This site on a Dabb family protein poses a mixed chemical problem: a binder must cover hydrophobic side chains from helices and strands while accommodating the charged glutamates and lysine beside them. The binder here is a 115-residue nanobody. All structures are modeled, so every effect on binding is a prediction rather than a measurement.

Target sequence: MKRKQFIASMFIGAAAGSLLNSCVEPKNKSNHMDTSLSKDTIVHSVYFWLKEGITPEEEKDFLNFFAILGKIEGIKELKYGKPAPTTPRPVVDNSFSYLLLVTFHNMEEINVYETHPEHLAAIEKYKKYWTKVEVKDAILM

Starting nanobody: QLQLVESGGGLVQAGGSMRLSCAASRNIVRYFIGWHRQAPGKQRELVAKILAEYIKYADSVKGRFTISRDNTKNTVYLQMNSLKVEDTAVYYCAAHYIFSTDPYWGQGTQVTVSS

Folding the sequences together gives this model.
């Protein structure tokens, strides 16, 4: 199957040393997003509103929550960020404090993640920092 | 919209046992569900809560109380053993979604432990 085909390609690659240069560039910048955001990827988007009066020290500690989550087995990718300074419009809600973006290969991985003991323990420890959370889950097409 | 209904409370002698039930109106698989209690003149305090394999108990009940759930019945149970007079309180079922800080509350059930 895949491993057998891969091994066979490695042996053929050794015999075709000059062909390695022609196959060395399998992707470019436009294809980089395709490998990260491929079809069927589960995108778990979580928006946090932090408490009023959060201090810089508390906010720094809150970011440890994302670090803990990133170590959980079964995550494809984890990123986080702040609202972008896009033009205000009625359909834009940039009132959140942080976006957490977590991706998974399939539904099994996200289901295991959501009830994972380390995930639940981290939420219990850090939930003191937020007042509201919104979640959007999507399957990429 | 999630509704919680407690049952199983009542009067029991110290050293006795009692089981509380909390029936939820909807699927509870991804909710923390558990019990808080409020004794007269005291603040409401967590007793126990459960989601999947994650369980948390108040120190005052560890080793005496056991929380469990049956997802097919959308029901959570609190088995209370070795009851003490200090366990006398109104017991409230509470549920909250994983990230939420605002729980849904049941109406409460009275537990009275007599000496």
């Amino acid at each position: 199957m895949k491993r057998k085909q891969f091994i066979a390609s490695m042996f053929i690659g050794a015999a075709a040393g000059s062909l390695l240069n022609s196959c060395v560039e399998p992707k470019n910048k436009s294809n980089h997003m395709d490998t990260s955001l491929s079809k069927d990827t589960i995108v778990h988007s979580v928006y946090f509103w932090l408490k009023e009066g959060i201090t810089p020290e508390e906010e720094k500690d809150f970011l440890n929550f994302f670090a803990i989550l990133g170590k959980i087995e079964g995550i494809k990718e984890l990123k986080y960020g702040k609202p972008a300074p896009t033009t205000p419009r009625p359909v834009v809600d940039n009132s959140f404090s942080y976006l957490l973006l977590v991706t998974f290969h399939n539904m099994e991985e996200i289901n295991v993640y959501e009830t994972h003991p380390e995930h639940l323990a981290a939420i219990e420890k850090y939930k003191k920092y937020w007042t509201k959370v919104e979640v959007k889950d999507a399957i990429l097409m | 919209q999630l509704q919680l209904v407690e049952s199983g409370g009542g009067l029991v002698q110290a050293g006795g046992s009692m089981r509380l039930s909390c029936a939820a109106s909807r699927n509870i698989v991804r909710y923390f569900i558990g019990w808080h209690r409020q004794a007269p003149g005291k603040q409401r305090e967590l007793v126990a809560k459960i989601l999947a394999e994650y369980i948390k108990y108040a120190d005052s009940v560890k080793g005496r109380f056991t929380i469990s759930r049956d997802n097919t019945k959308n029901t959570v149970y609190l088995q209370m053993n070795s009851l003490k007079v200090e366990d006398t309180a109104v017991y409230y079922c509470a549920a909250h979604y994983i990230f939420s800080t605002d729980p849904y509350w049941g109406q409460g059930t009275q537990v009275t432990v007599s000496s």

Numbering runs sequentially along each chain, without an antibody scheme. Each trial makes substitutions in the parent sequence, the best nanobody so far.

## Trial 1: I33→M/T101→V/D102→E

Binder I33 in CDR1 and D102 in CDR3 make no persistent target contact, while T101 grazes target K127, W130 and T131. The variant is predicted to bind worse and is dropped. It has no reliable modeled placement, and the sparse original contacts do not explain the loss.

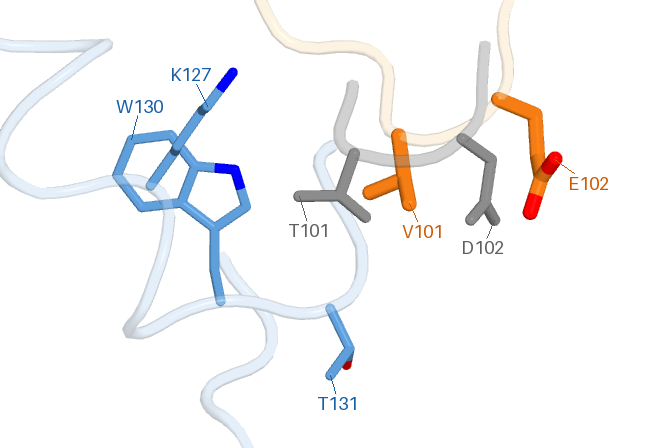
T101→V/D102→E near target K127, W130 and T131, with old side chains gray, new ones orange and target residues blue. Dashes in these pictures mark polar contacts in a single prediction; only those that persist from model to model count as bonds in the text.

## Trial 2: R30→Y/Y54→L/T101→Q

Binder R30 hydrogen-bonds to target N111 and forms a salt bridge with E114. Y54 in CDR2 covers target L120, A121 and E124, while T101 is peripheral. Predicted binding is far worse, and the parent sequence stays. No dependable complex emerges; losing the charge pair or the aromatic cover could be responsible.

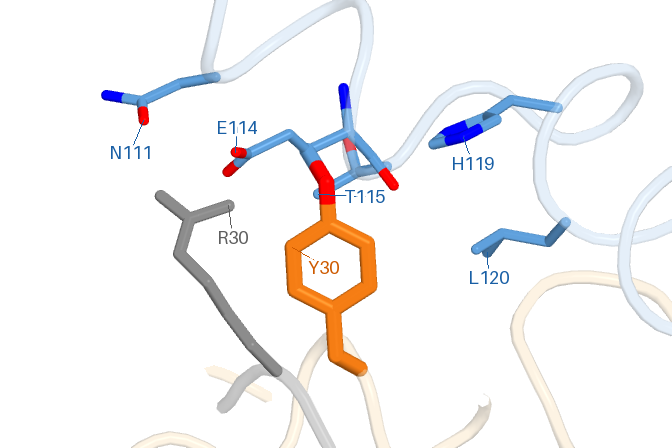
R30→Y beside target N111, E114 and T115.

## Trial 3: F32→Y/I98→L

Binder F32 and I98 share target L120, with F32 also meeting E124 and I98 meeting I123. This pair is predicted to bind far more weakly and is discarded. The binding geometry becomes uncertain. A hydroxyl at position 32 may be costly to bury, but its effect is not isolated.

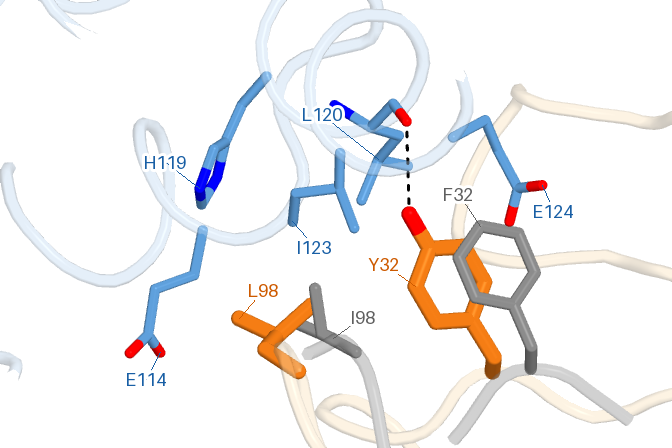
F32→Y/I98→L with target E114, L120, I123 and E124.

## Trial 4: F32→I/Y54→F/F99→S

Binder F32 and Y54 lie against the target helix bearing L120 and E124. F99 nestles among target F48, I123, W130, V133 and V135, with a backbone hydrogen bond to W130. The result, predicted to bind much worse, is not kept. It cannot be placed reliably; serine probably leaves the hydrophobic pocket unfilled, although the other substitutions may contribute.

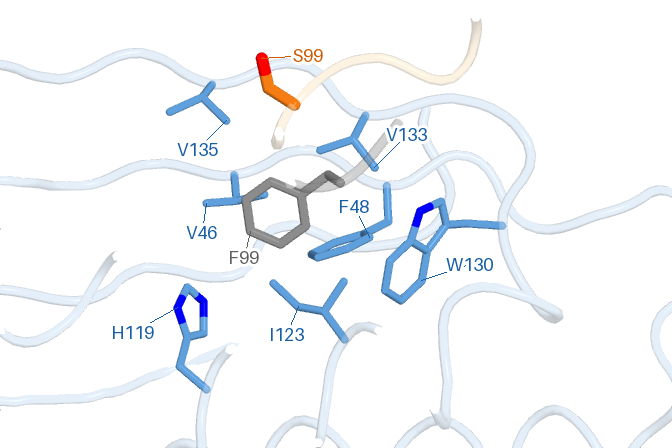
F99→S, overlaid on the parent's pose, among target F48, I123, W130 and V133.

## Trial 5: R30→L/A52→Q

Binder R30 engages target N111 and E114, and the small A52 rests against target T115. Much weaker binding is predicted, so the parent sequence stands. With no trustworthy geometry, I can only infer that the lost salt bridge, crowding by glutamine, or both are to blame.

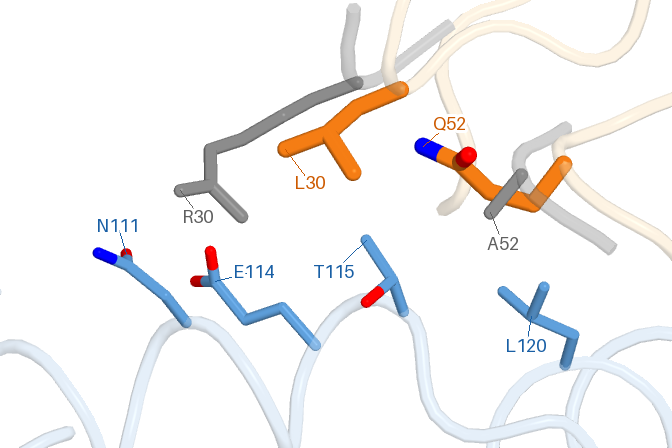
R30→L/A52→Q near target N111, E114 and T115.

## Trial 6: L51→A/I98→L/F99→L

Binder L51 touches target T115 and L120, I98 touches L120 and I123, and F99 occupies the pocket. The variant is predicted to bind better and becomes the parent sequence.

A51 retains target L120, L98 shifts to E114, and L99 meets V46, I123, W130 and V133, preserving the backbone hydrogen bond. Binder F32 gains target I123, while T101 settles against W130 and hydrogen-bonds to the T131 backbone. Smaller side chains may let the loops seat more closely, though no single substitution can take credit.

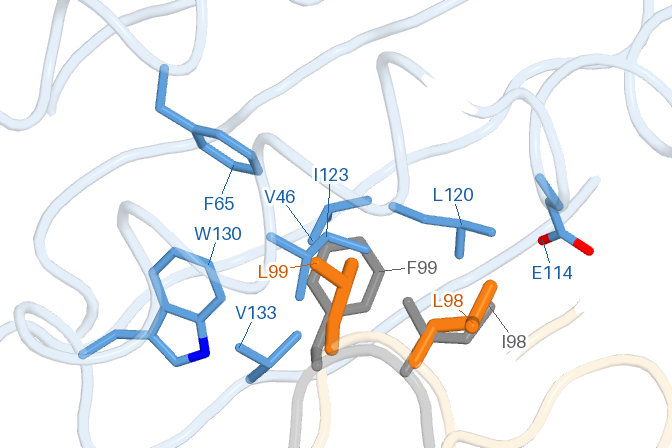
I98→L/F99→L among target V46, E114, I123, W130 and V133.

## Trial 7: T101→V/D102→E

Binder T101 now contacts target W130 and T131, including that hydrogen bond; D102 has no steady partner. Predicted binding is about the same, and the parent sequence is retained. V101 keeps both neighbors without the hydrogen bond, and E102 remains unengaged, suggesting that the threonine hydroxyl is dispensable.

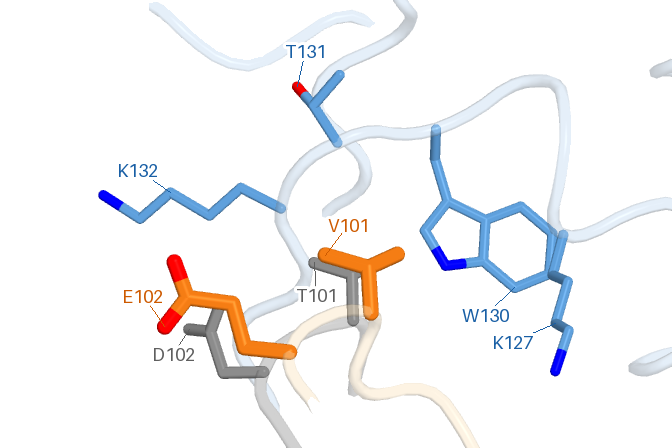
T101→V/D102→E beside target K127, W130, T131 and K132.

## Trial 8: R30→Q/T101→S

Binder R30 pairs with target E114 and N111, while T101 leans on W130 and T131. The variant is predicted to bind far worse and is set aside. No convincing placement remains. Glutamine lacks arginine's charge and serine lacks threonine's methyl group, and either loss could matter.

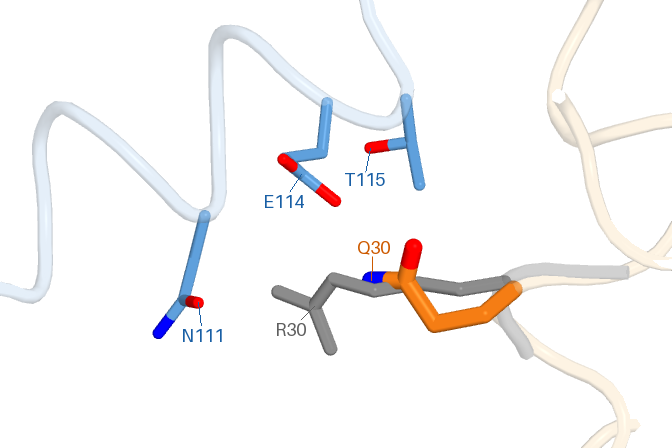
R30→Q with target N111, E114 and T115.

## Trial 9: Y31→L/T101→V

Binder Y31 in CDR1 has no lasting target contact; T101 sits against target W130 and T131. This combination is predicted to bind far more tightly, and both substitutions enter the parent sequence.

L31 also lacks a steady partner, V101 keeps the nonpolar contacts, and binder L99 gains target F48. Since valine changed little alongside D102→E, I suspect an indirect effect of L31 on loop shape. The contacts alone do not explain so large a gain.

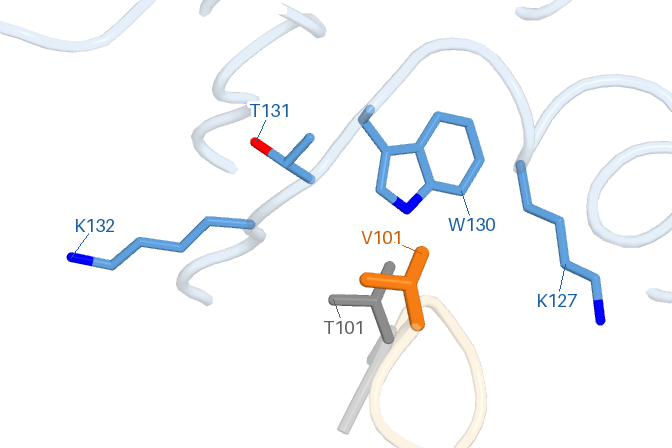
T101→V against target K127, W130, T131 and K132.

## Trial 10: L99→Y/V101→I

Binder L99 contacts target F48, I123, W130 and V133, while V101 spans W130 and T131. Weaker binding is predicted, and neither substitution is kept. Y99 adds target F65 and a hydrogen bond to H119, but I101 loses W130. That loss, or the cost of burying a hydroxyl, may outweigh the additions.

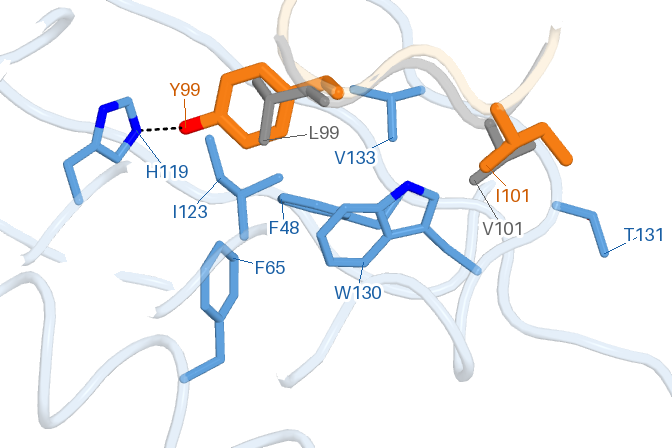
L99→Y/V101→I among target F65, H119, W130 and T131.

## Trial 11: R30→S/F32→Y/Y54→G

Binder R30 holds target N111 and E114, while F32 and Y54 cover the helical surface around L120 and E124. The variant is predicted to bind far more weakly and is dropped. Its position on the target is unresolved, plausibly because a salt bridge and an aromatic surface disappear together.

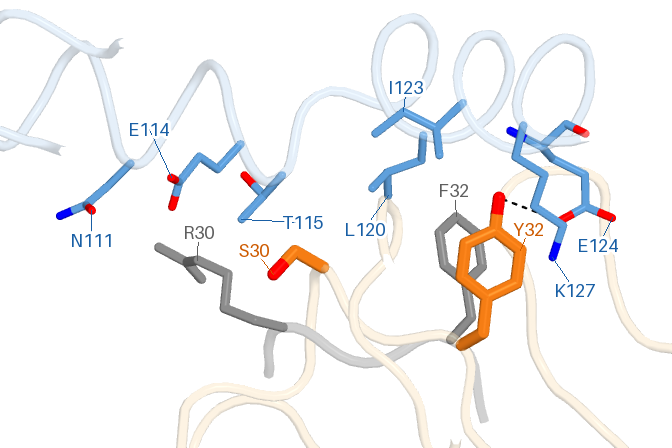
R30→S/F32→Y near target N111, E114, L120 and E124.

## Trial 12: K49→Y/A52→F

In CDR2, K49 forms a salt bridge with target E124, close to the like-charged K127, and A52 touches target T115. Predicted binding is much worse, leaving the parent sequence unchanged.

Y49 only brushes E124, which pairs with binder K56, and F52 reaches target T115 and L120. Binder F32 loses target E124, and L98 loses E114 and L120. The bulky rings may displace the nanobody in a way that the replacement salt bridge cannot offset.

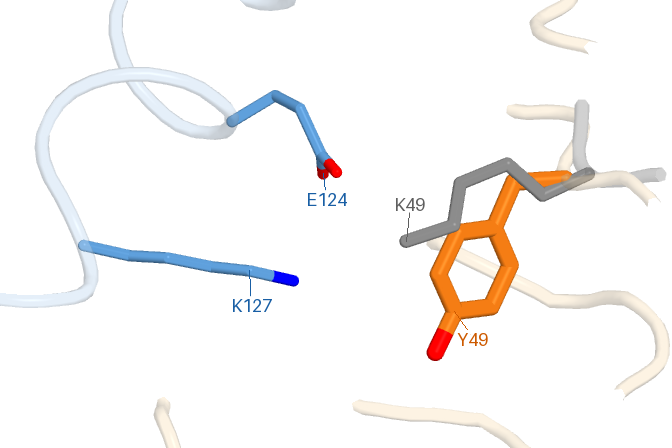
K49→Y beside target E124 and K127.

## Trial 13: Y97→P/L98→I/L99→Y

Binder Y97 has no stable target partner, L98 touches target E114 and L120, and L99 fills the pocket. The variant is predicted to bind far worse and is discarded. P97 stays unengaged, I98 trades target E114 for I123, Y99 hydrogen-bonds to H119, and V101 loses W130. Proline may distort CDR3, compounding any cost of tyrosine.

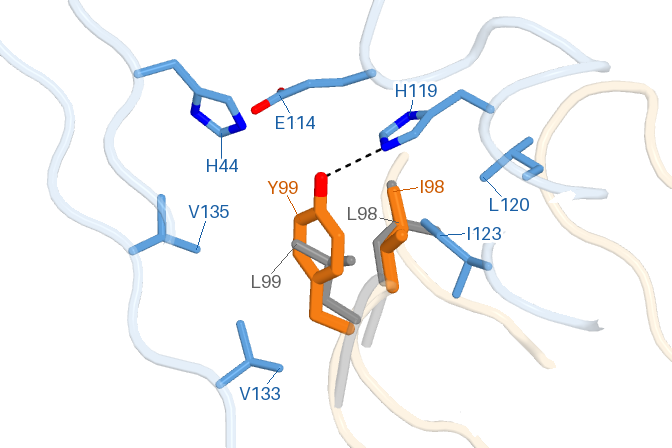
L98→I/L99→Y with target E114, H119, L120 and I123.

## Trial 14: L99→I/V101→L

Binder L99 reaches target F48 within the pocket, and V101 lies against W130 and T131. The prediction is for weaker binding, so the parent sequence stays. I99 loses F48, while L101 adds target K127, which loses its hydrogen bond to binder H96. Altered branching and extra bulk may both disturb the fit.

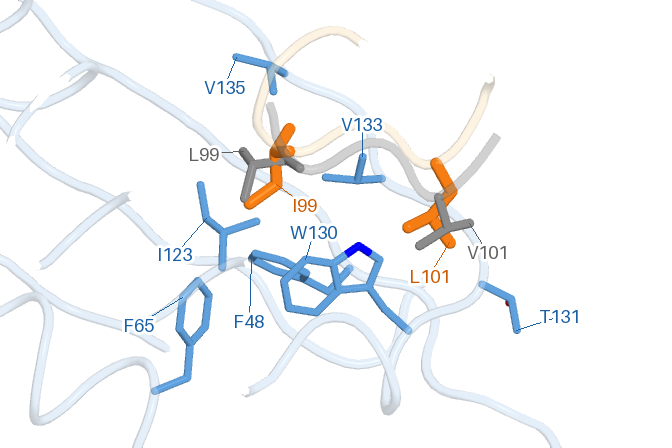
L99→I/V101→L among target F48, I123, W130 and T131.

## Trial 15: R30→L/L99→F

Binder R30 supplies polar links to target N111 and E114, and L99 supplies the pocket contacts. This variant is predicted to bind worse and is not adopted. L30 touches E114 without either polar link, F99 adds target F65, and binder L98 moves from E114 to I123. The larger ring apparently cannot compensate for losing arginine.

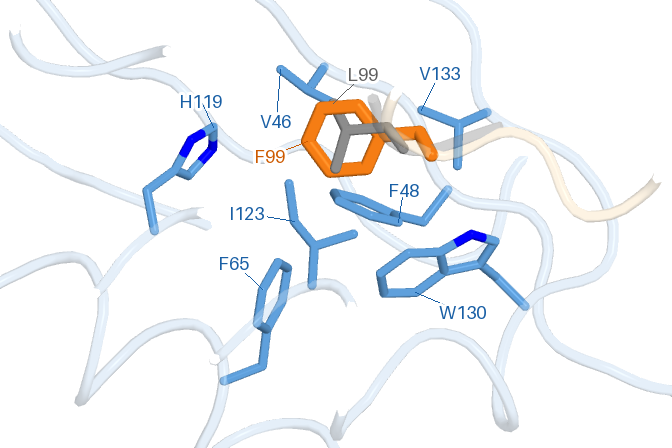
L99→F among target F48, F65, I123, W130 and V133.

## Trial 16: F32→L/H96→W

Binder F32 spans target L120, I123 and E124, and H96 hydrogen-bonds to target K127. Far weaker binding is predicted, and the pair is rejected. L32 retains only E124, while W96 merely skims K127. Both the lost hydrophobic cover and the lost hydrogen bond probably contribute.

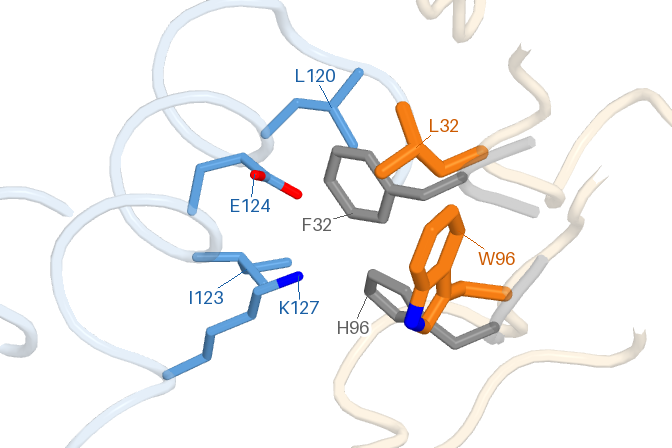
F32→L/H96→W beside target L120, I123, E124 and K127.

## What the predictions favor

The best design comes from trial 9, carries Y31→L/L51→A/I98→L/F99→L/T101→V, and is predicted to bind far better than the start.

Final nanobody: QLQLVESGGGLVQAGGSMRLSCAASRNIVRLFIGWHRQAPGKQRELVAKIAAEYIKYADSVKGRFTISRDNTKNTVYLQMNSLKVEDTAVYYCAAHYLLSVDPYWGQGTQVTVSS

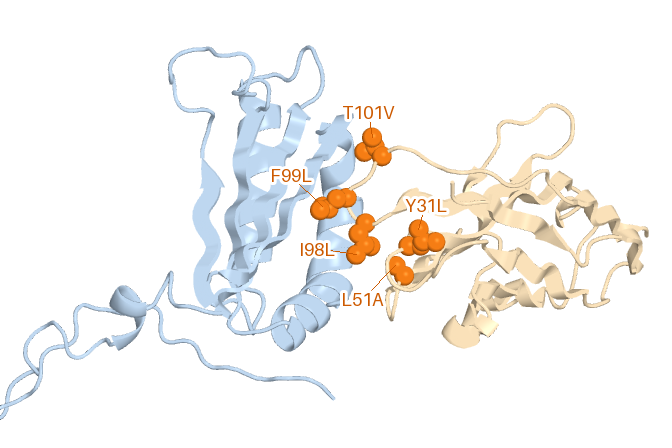
The final complex, with the target pale blue, the binder pale orange and side chains differing from the start as orange spheres.

The predictions favor a hydrophobic center flanked by polar partners. Binder R30 and K49 offer positive charges to target E114 and E124, and H96 hydrogen-bonds to target K127. Aromatic F32 and Y54 cover the helix around target L120, helped by binder L98 and the small A51 and A52. Leucine suits binder position 99 in the pocket, and compact valine suits 101 beside target W130. Binder L31 may help indirectly.

Because substitutions came in groups, these preferences remain inferences. The predictions argue against removing the positive charges, altering the aromatic pair, enlarging positions 52 or 101, or putting a hydroxyl at 99. Extra pocket contacts appear to be a poor trade when the surrounding interactions are lost.